Target, a nuclear transport factor 2 family protein from Alphaproteobacteria: MTTKQRYPRRLAMMAAPLGSLSAGAALAAGPDNVTALNKDKVAEALGAWMNGTGNITDLFADSIRWTIVGGSLIAGTTTGKRVLIDKILQPFAARFAESSDKFRPVAIRGIYADGDVVVAMFDGQGTANDGKPYANTYAWFLTFRDGRVAEATAFFDSFAFDAFWRRVAPKP

Starting design, a 65-residue minibinder: DLEADEEAAERRAREVMKRLVENGEKPTPEERELLRRTGHGEVMAIMRRRGLKKAMDAFFSIFLR

The site lay mostly on the target's β-strands, where Y112, V117, V119, M121, A139, F141 and F155 formed a largely nonpolar surface, with the acidic D114 and D116 at one edge. The binder set its third and fourth helices against these strands, while its first helix reached target F159. Every structure described here, and every gain, loss or lack of change, was estimated by computation rather than measured.

The first variant carried L52Y, in the loop between the binder's third and fourth helices, where leucine only grazed target A113, D114, V117 and V119. The mutation was predicted to be strongly deleterious. Tyrosine formed a hydrogen bond to the backbone of D114 and packed against that residue and both valines, so the contacts did not explain the result. The large ring may have been hard to accommodate in this loop. The starting sequence remained the working design.

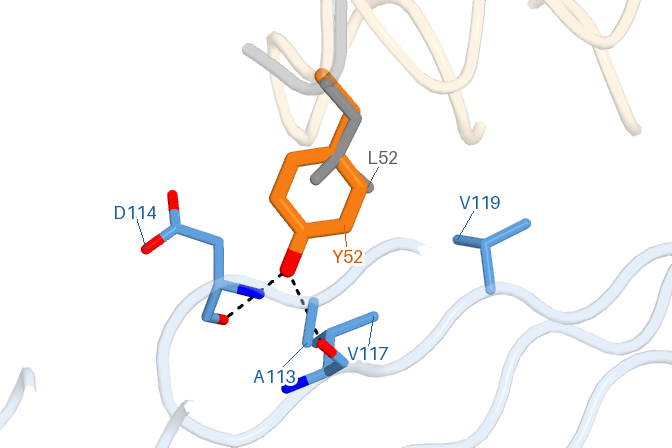
L52Y beside target A113, D114, V117 and V119, with the old side chain in gray, the new one in orange and target residues in blue. These views use one predicted model apiece and draw its polar contacts as dashes; the description keeps to bonds found in a majority of the models.

Next came E7I, R37N and A58I together. Binder E7 had rested on target F159, R37 had shared a backbone hydrogen bond with target G71, and A58 had sat against target Y112 and M121. This set was predicted to be strongly deleterious, and the binder could no longer be placed reliably. A branched isoleucine might have crowded the space that alanine occupied, but any of the mutations could have been responsible. None was kept.

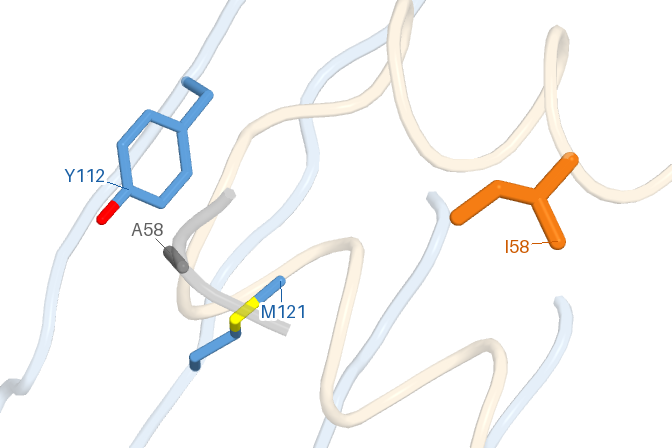
A58I near target Y112 and M121, with the variant overlaid on the earlier design's pose.

Another variant combined D1S, E6P and H40Y. In the binder, D1 had no lasting contact, E6 formed a salt bridge with target R166 while lying near the like-charged D162, and H40, in the third helix, touched target F155. The combination was predicted to be beneficial. Neither S1 nor P6 held a steady contact, and Y40 stayed on F155. Elsewhere, binder R50 gained a salt bridge to target D114 and L52 settled on target A113, although R37 lost its backbone bond. Relief of charge repulsion or a larger ring against F155 could have helped, but their effects could not be separated. All three mutations entered the working design.

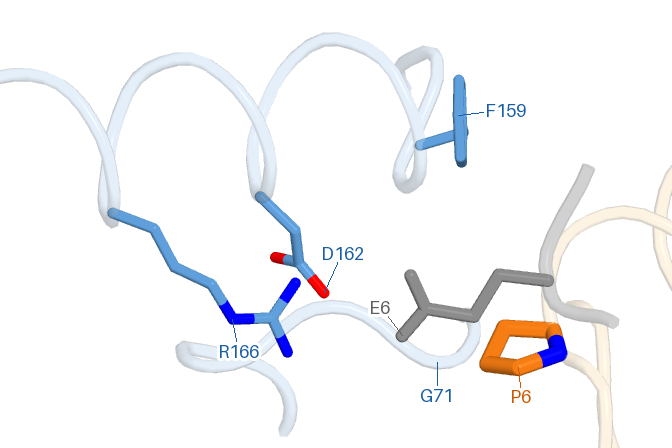
E6P with target G71, F159, D162 and R166.

L52A then trimmed the loop leucine that now lay on target A113. The prediction was deleterious, and leucine stayed. Alanine made no stable contact, and nearby binder R50 lost its hydrogen bond and salt bridge to target D114, though R37 regained its bond to target G71. Taken with the tyrosine result, this suggested that a medium-sized side chain suited position 52.

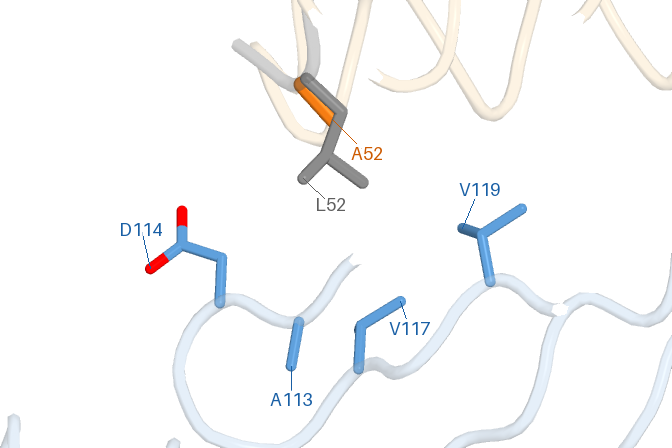
L52A beside target A113, D114, V117 and V119.

In the fourth helix, A58P replaced the alanine touching target Y112 and M121. It was predicted to be neutral and was not adopted. Proline kept Y112 but not M121, binder L52 picked up target V117, and R50 again lost its bonds to target D114. A compact residue seemed tolerable here, even one that often strains helices. The bonds to D114 could evidently be lost without a clear net cost, which made them a weak explanation for other results.

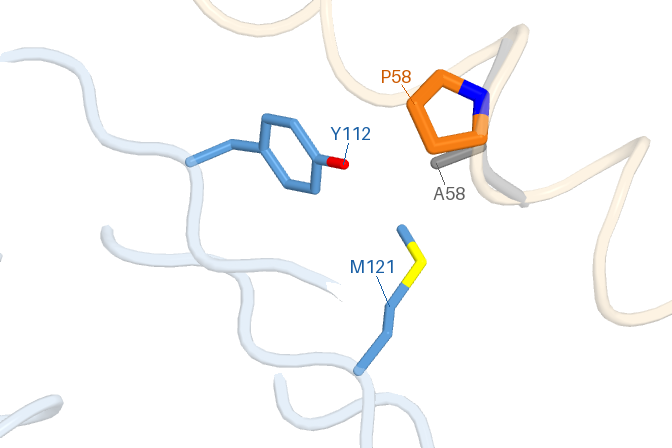
A58P against target Y112 and M121.

Y40W, M47E and F59P were tested as a group. Binder Y40 had contacted target F155, M47 had lain on target F141, and F59 had covered target M121, A139 and F155. The variant was predicted to be strongly deleterious and was discarded, having yielded no dependable binding arrangement. Placing a charge against a nonpolar surface and exchanging a helical phenylalanine for proline were both plausible causes, and the bulk of tryptophan may have contributed.

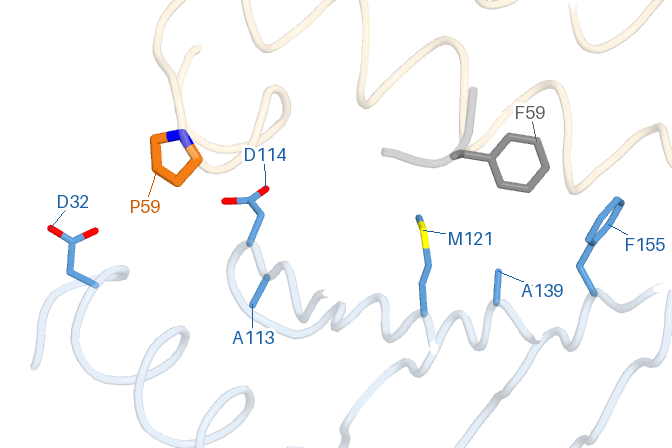
F59P superimposed on the earlier design's pose, with target residues including M121, A139 and F155.

F59T changed only that phenylalanine, which lay over target M121, A139 and F155. This single mutation was also predicted to be strongly deleterious. Threonine reached only F155, and binder I46 came away from target T153. New contacts from binder E10 and T38 to the target loop at G70 and G71 did not compensate. A short, polar side chain probably left the hydrophobic patch poorly filled, and F59 was retained.

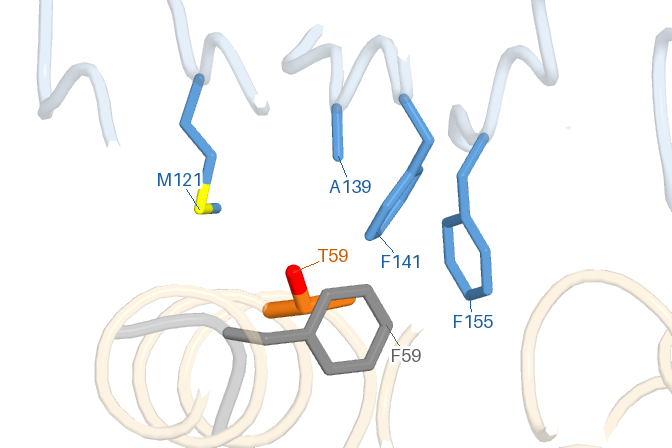
F59T with target M121, A139, F141 and F155.

In the third helix, I46L exchanged the isoleucine on target F141 and T153 for its isomer. The predicted effect was neutral. Leucine held the same partners, binder P6 and A9 met target F159, E10 approached the like-charged target D157, and R50 let go of target D114 and V117. Either aliphatic shape appeared able to cover this spot. With nothing gained, the working design kept isoleucine.

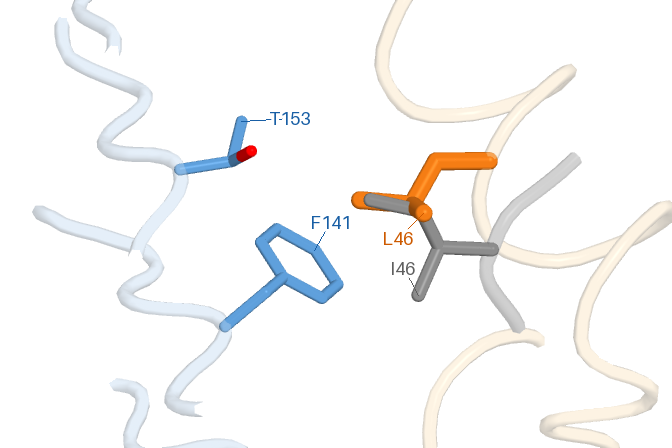
I46L against target F141 and T153.

G39A, E42D and F59M followed. Binder G39, in a loop, had lightly brushed target V69, G70 and F155, while E42 had leaned on V69 and F59 on the M121, A139 and F155 patch. Together they were predicted to be strongly deleterious, and no trustworthy model of the complex emerged. Methionine may have been a poor substitute for a flat ring, or the loop may have needed glycine's backbone freedom. The set was dropped.

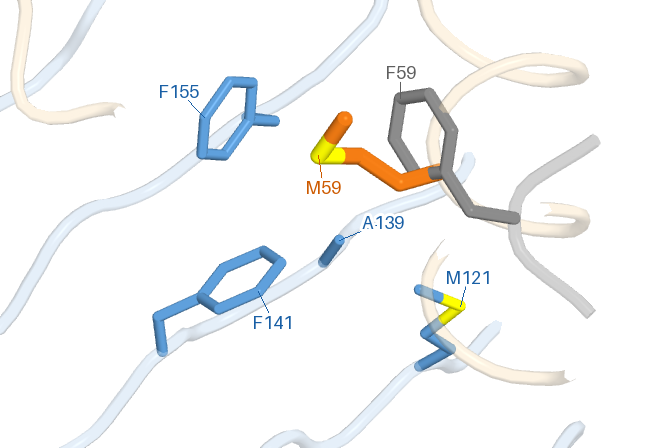
F59M with target M121, A139, F141 and F155.

A55P altered an alanine near the start of the fourth helix that faced target Y112 and V119. Proline was predicted to be neutral. It preserved both contacts, although binder L52 left target A113 and R50 lost its bonds to target D114. The first turn of a helix generally accepts proline well, which may explain the tolerance. The working design was unchanged.

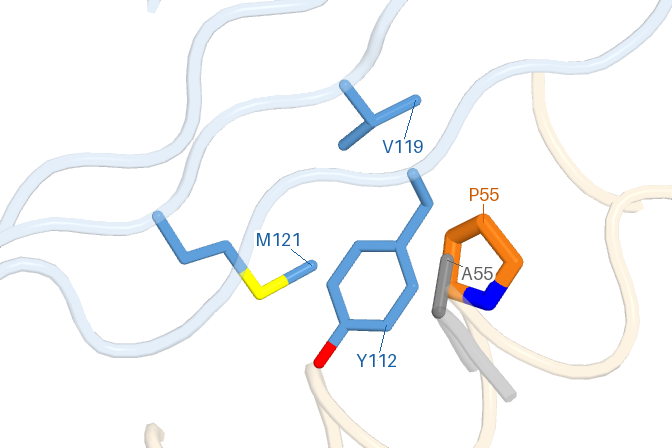
A55P near target Y112, V119 and M121.

The next variant brought together E7V, R50H and A58F. Binder E7 had touched target F159, and A58 target Y112 and M121. R50 had formed salt bridges with target D114 and D116, bonded to the D114 backbone and packed against V117. The result was predicted to be deleterious, and the mutations were set aside. V7 stayed on F159, F58 added target R109, and H50 still touched D114 and V117, with a hydrogen bond to D114 but no salt bridges. Binder A55 lost target V119, and I46 lost target T153. Weaker charge pairing, or a bulky F58 lifting its neighbors, could have accounted for the decline.

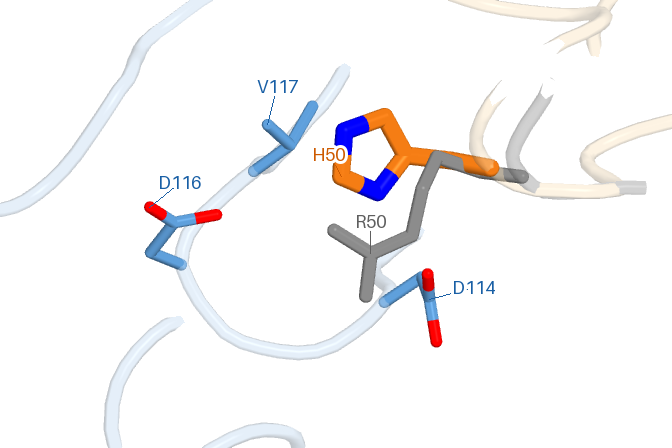
R50H with target D114, D116 and V117, the old binder overlaid on the new pose.

F60M changed a fourth-helix residue that had no persistent contact with the target. It was predicted to be beneficial and joined the working design. Methionine had no such contact either, so the interface offered no explanation. An effect on the binder's own packing was one possibility.

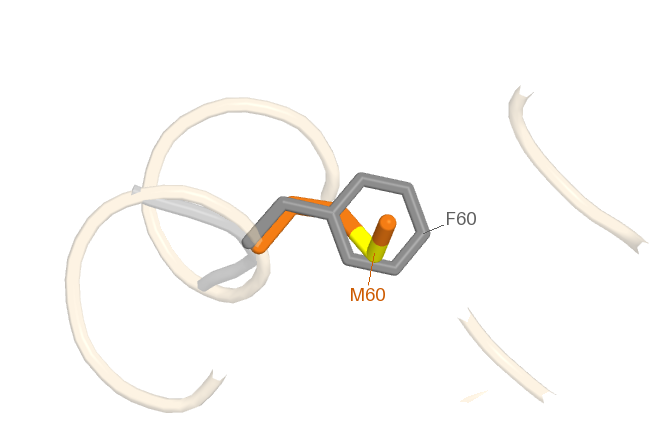
F60M, with no target residue near enough to be drawn.

Further along that helix, F63V replaced a ring that spanned target M121, T137, Y138, A139 and F155. Valine was predicted to be strongly deleterious and was not kept. It touched only F155, while binder I62 lost target M121 and R50 lost its salt bridge to target D114. The short side chain probably could not reach across the strands.

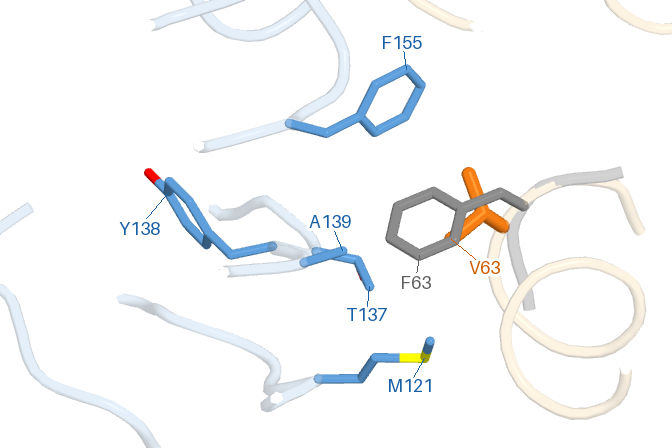
F63V with target M121, T137, Y138, A139 and F155.

E10M, K54Q and A55Q were then introduced at once. In the working design, E10 lay against target F159, K54 against target Y112, and A55 against Y112 and V119. This variant was predicted to be deleterious and went no further. Both glutamines kept their predecessors' partners, but M10 left F159 and only skimmed target F155. Binder I46 lost target F141 and R50 its bonds to target D114, while R37 recovered its bond to target G71. Crowding at position 55 or looser first-helix packing might have been at fault, though neither was isolated.

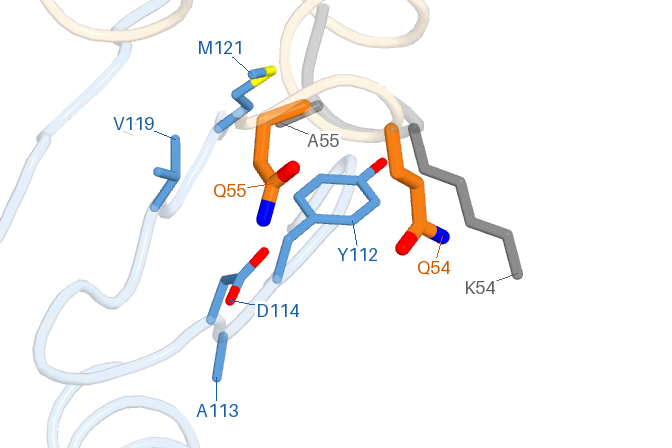
A55Q and K54Q near target Y112, A113, D114, V119 and M121.

F63L put leucine in place of the ring lying across target M121, T137, Y138, A139 and F155. The prediction was again strongly deleterious. Leucine retained all those partners except Y138, and binder R50 withdrew from target D114 and V117 as L52 moved onto V117. Such a large penalty, with so much contact preserved, suggested that the ring's breadth and flatness mattered beyond its hydrophobicity. F63 stayed.

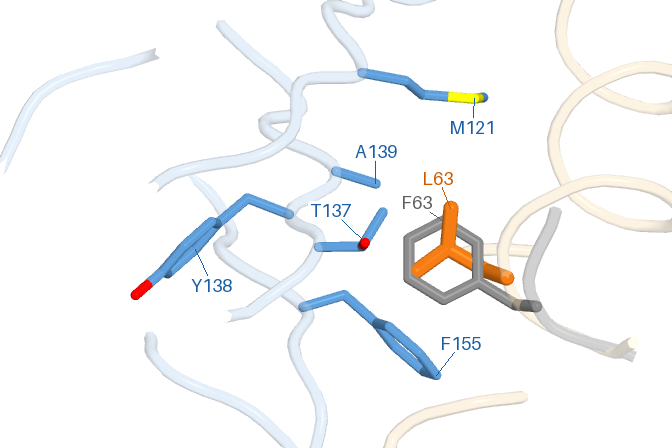
L63 from the F63L mutation, with target M121, T137, Y138, A139 and F155.

G39N, I46F and F59L made up another variant. Binder G39 had lain at the fringe of target V69, G70 and F155, I46 on target F141 and T153, and F59 on target M121, A139 and F155. The trio was predicted to be strongly deleterious and was rejected. The binder shifted on the target: N39 and Y40 took over V69 from E42, F46 traded T153 for V117, and L59 traded A139 for F141. Binder R49 replaced R50 as the salt-bridge partner of target D114. Adding bulk to one helix while removing it from the other may have upset their joint fit.

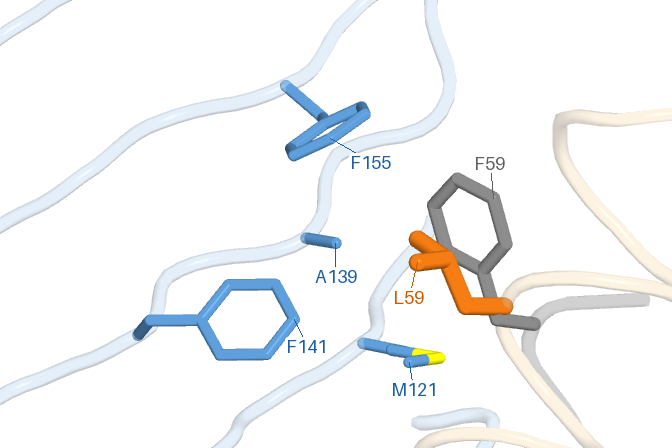
F59L with target M121, A139, F141 and F155.

The best design overall carried D1S, E6P, H40Y and F60M: SLEADPEAAERRAREVMKRLVENGEKPTPEERELLRRTGYGEVMAIMRRRGLKKAMDAFMSIFLR

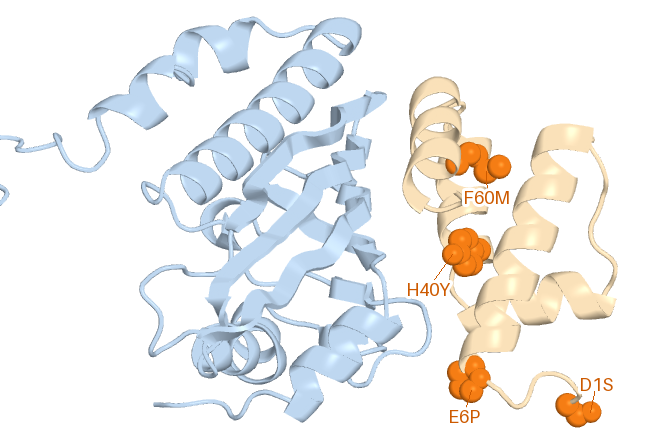
The final complex, with the target in pale blue, the binder in pale orange and side chains that differ from the start as orange spheres.

For this target, the predictions favored a binder that covered the nonpolar strands with closely fitting side chains. The clearest preferences were for phenylalanine at binder positions 59 and 63, over target M121, A139 and F155. Beside them, binder Y40, V43, I46 and M47 covered target F155 and F141, with leucine serving about equally well at 46. Compact residues, alanine or proline, suited positions 55 and 58 against target Y112, and leucine fared better at 52 than alanine or tyrosine. Binder R50 complemented the acidic edge, although its bonds to target D114 appeared dispensable, and P6, E7 and E10 rested on target F159 in the final model.

The predictions also favored methionine at binder position 60, without a direct target contact, and S1, P6 and Y40 as a set. They weighed most clearly against shrinking F59 or F63 and against tyrosine at 52. Larger residues at 55 or 58, a charge at 47 and replacement of G39 were also suspect, but were seen only alongside other mutations.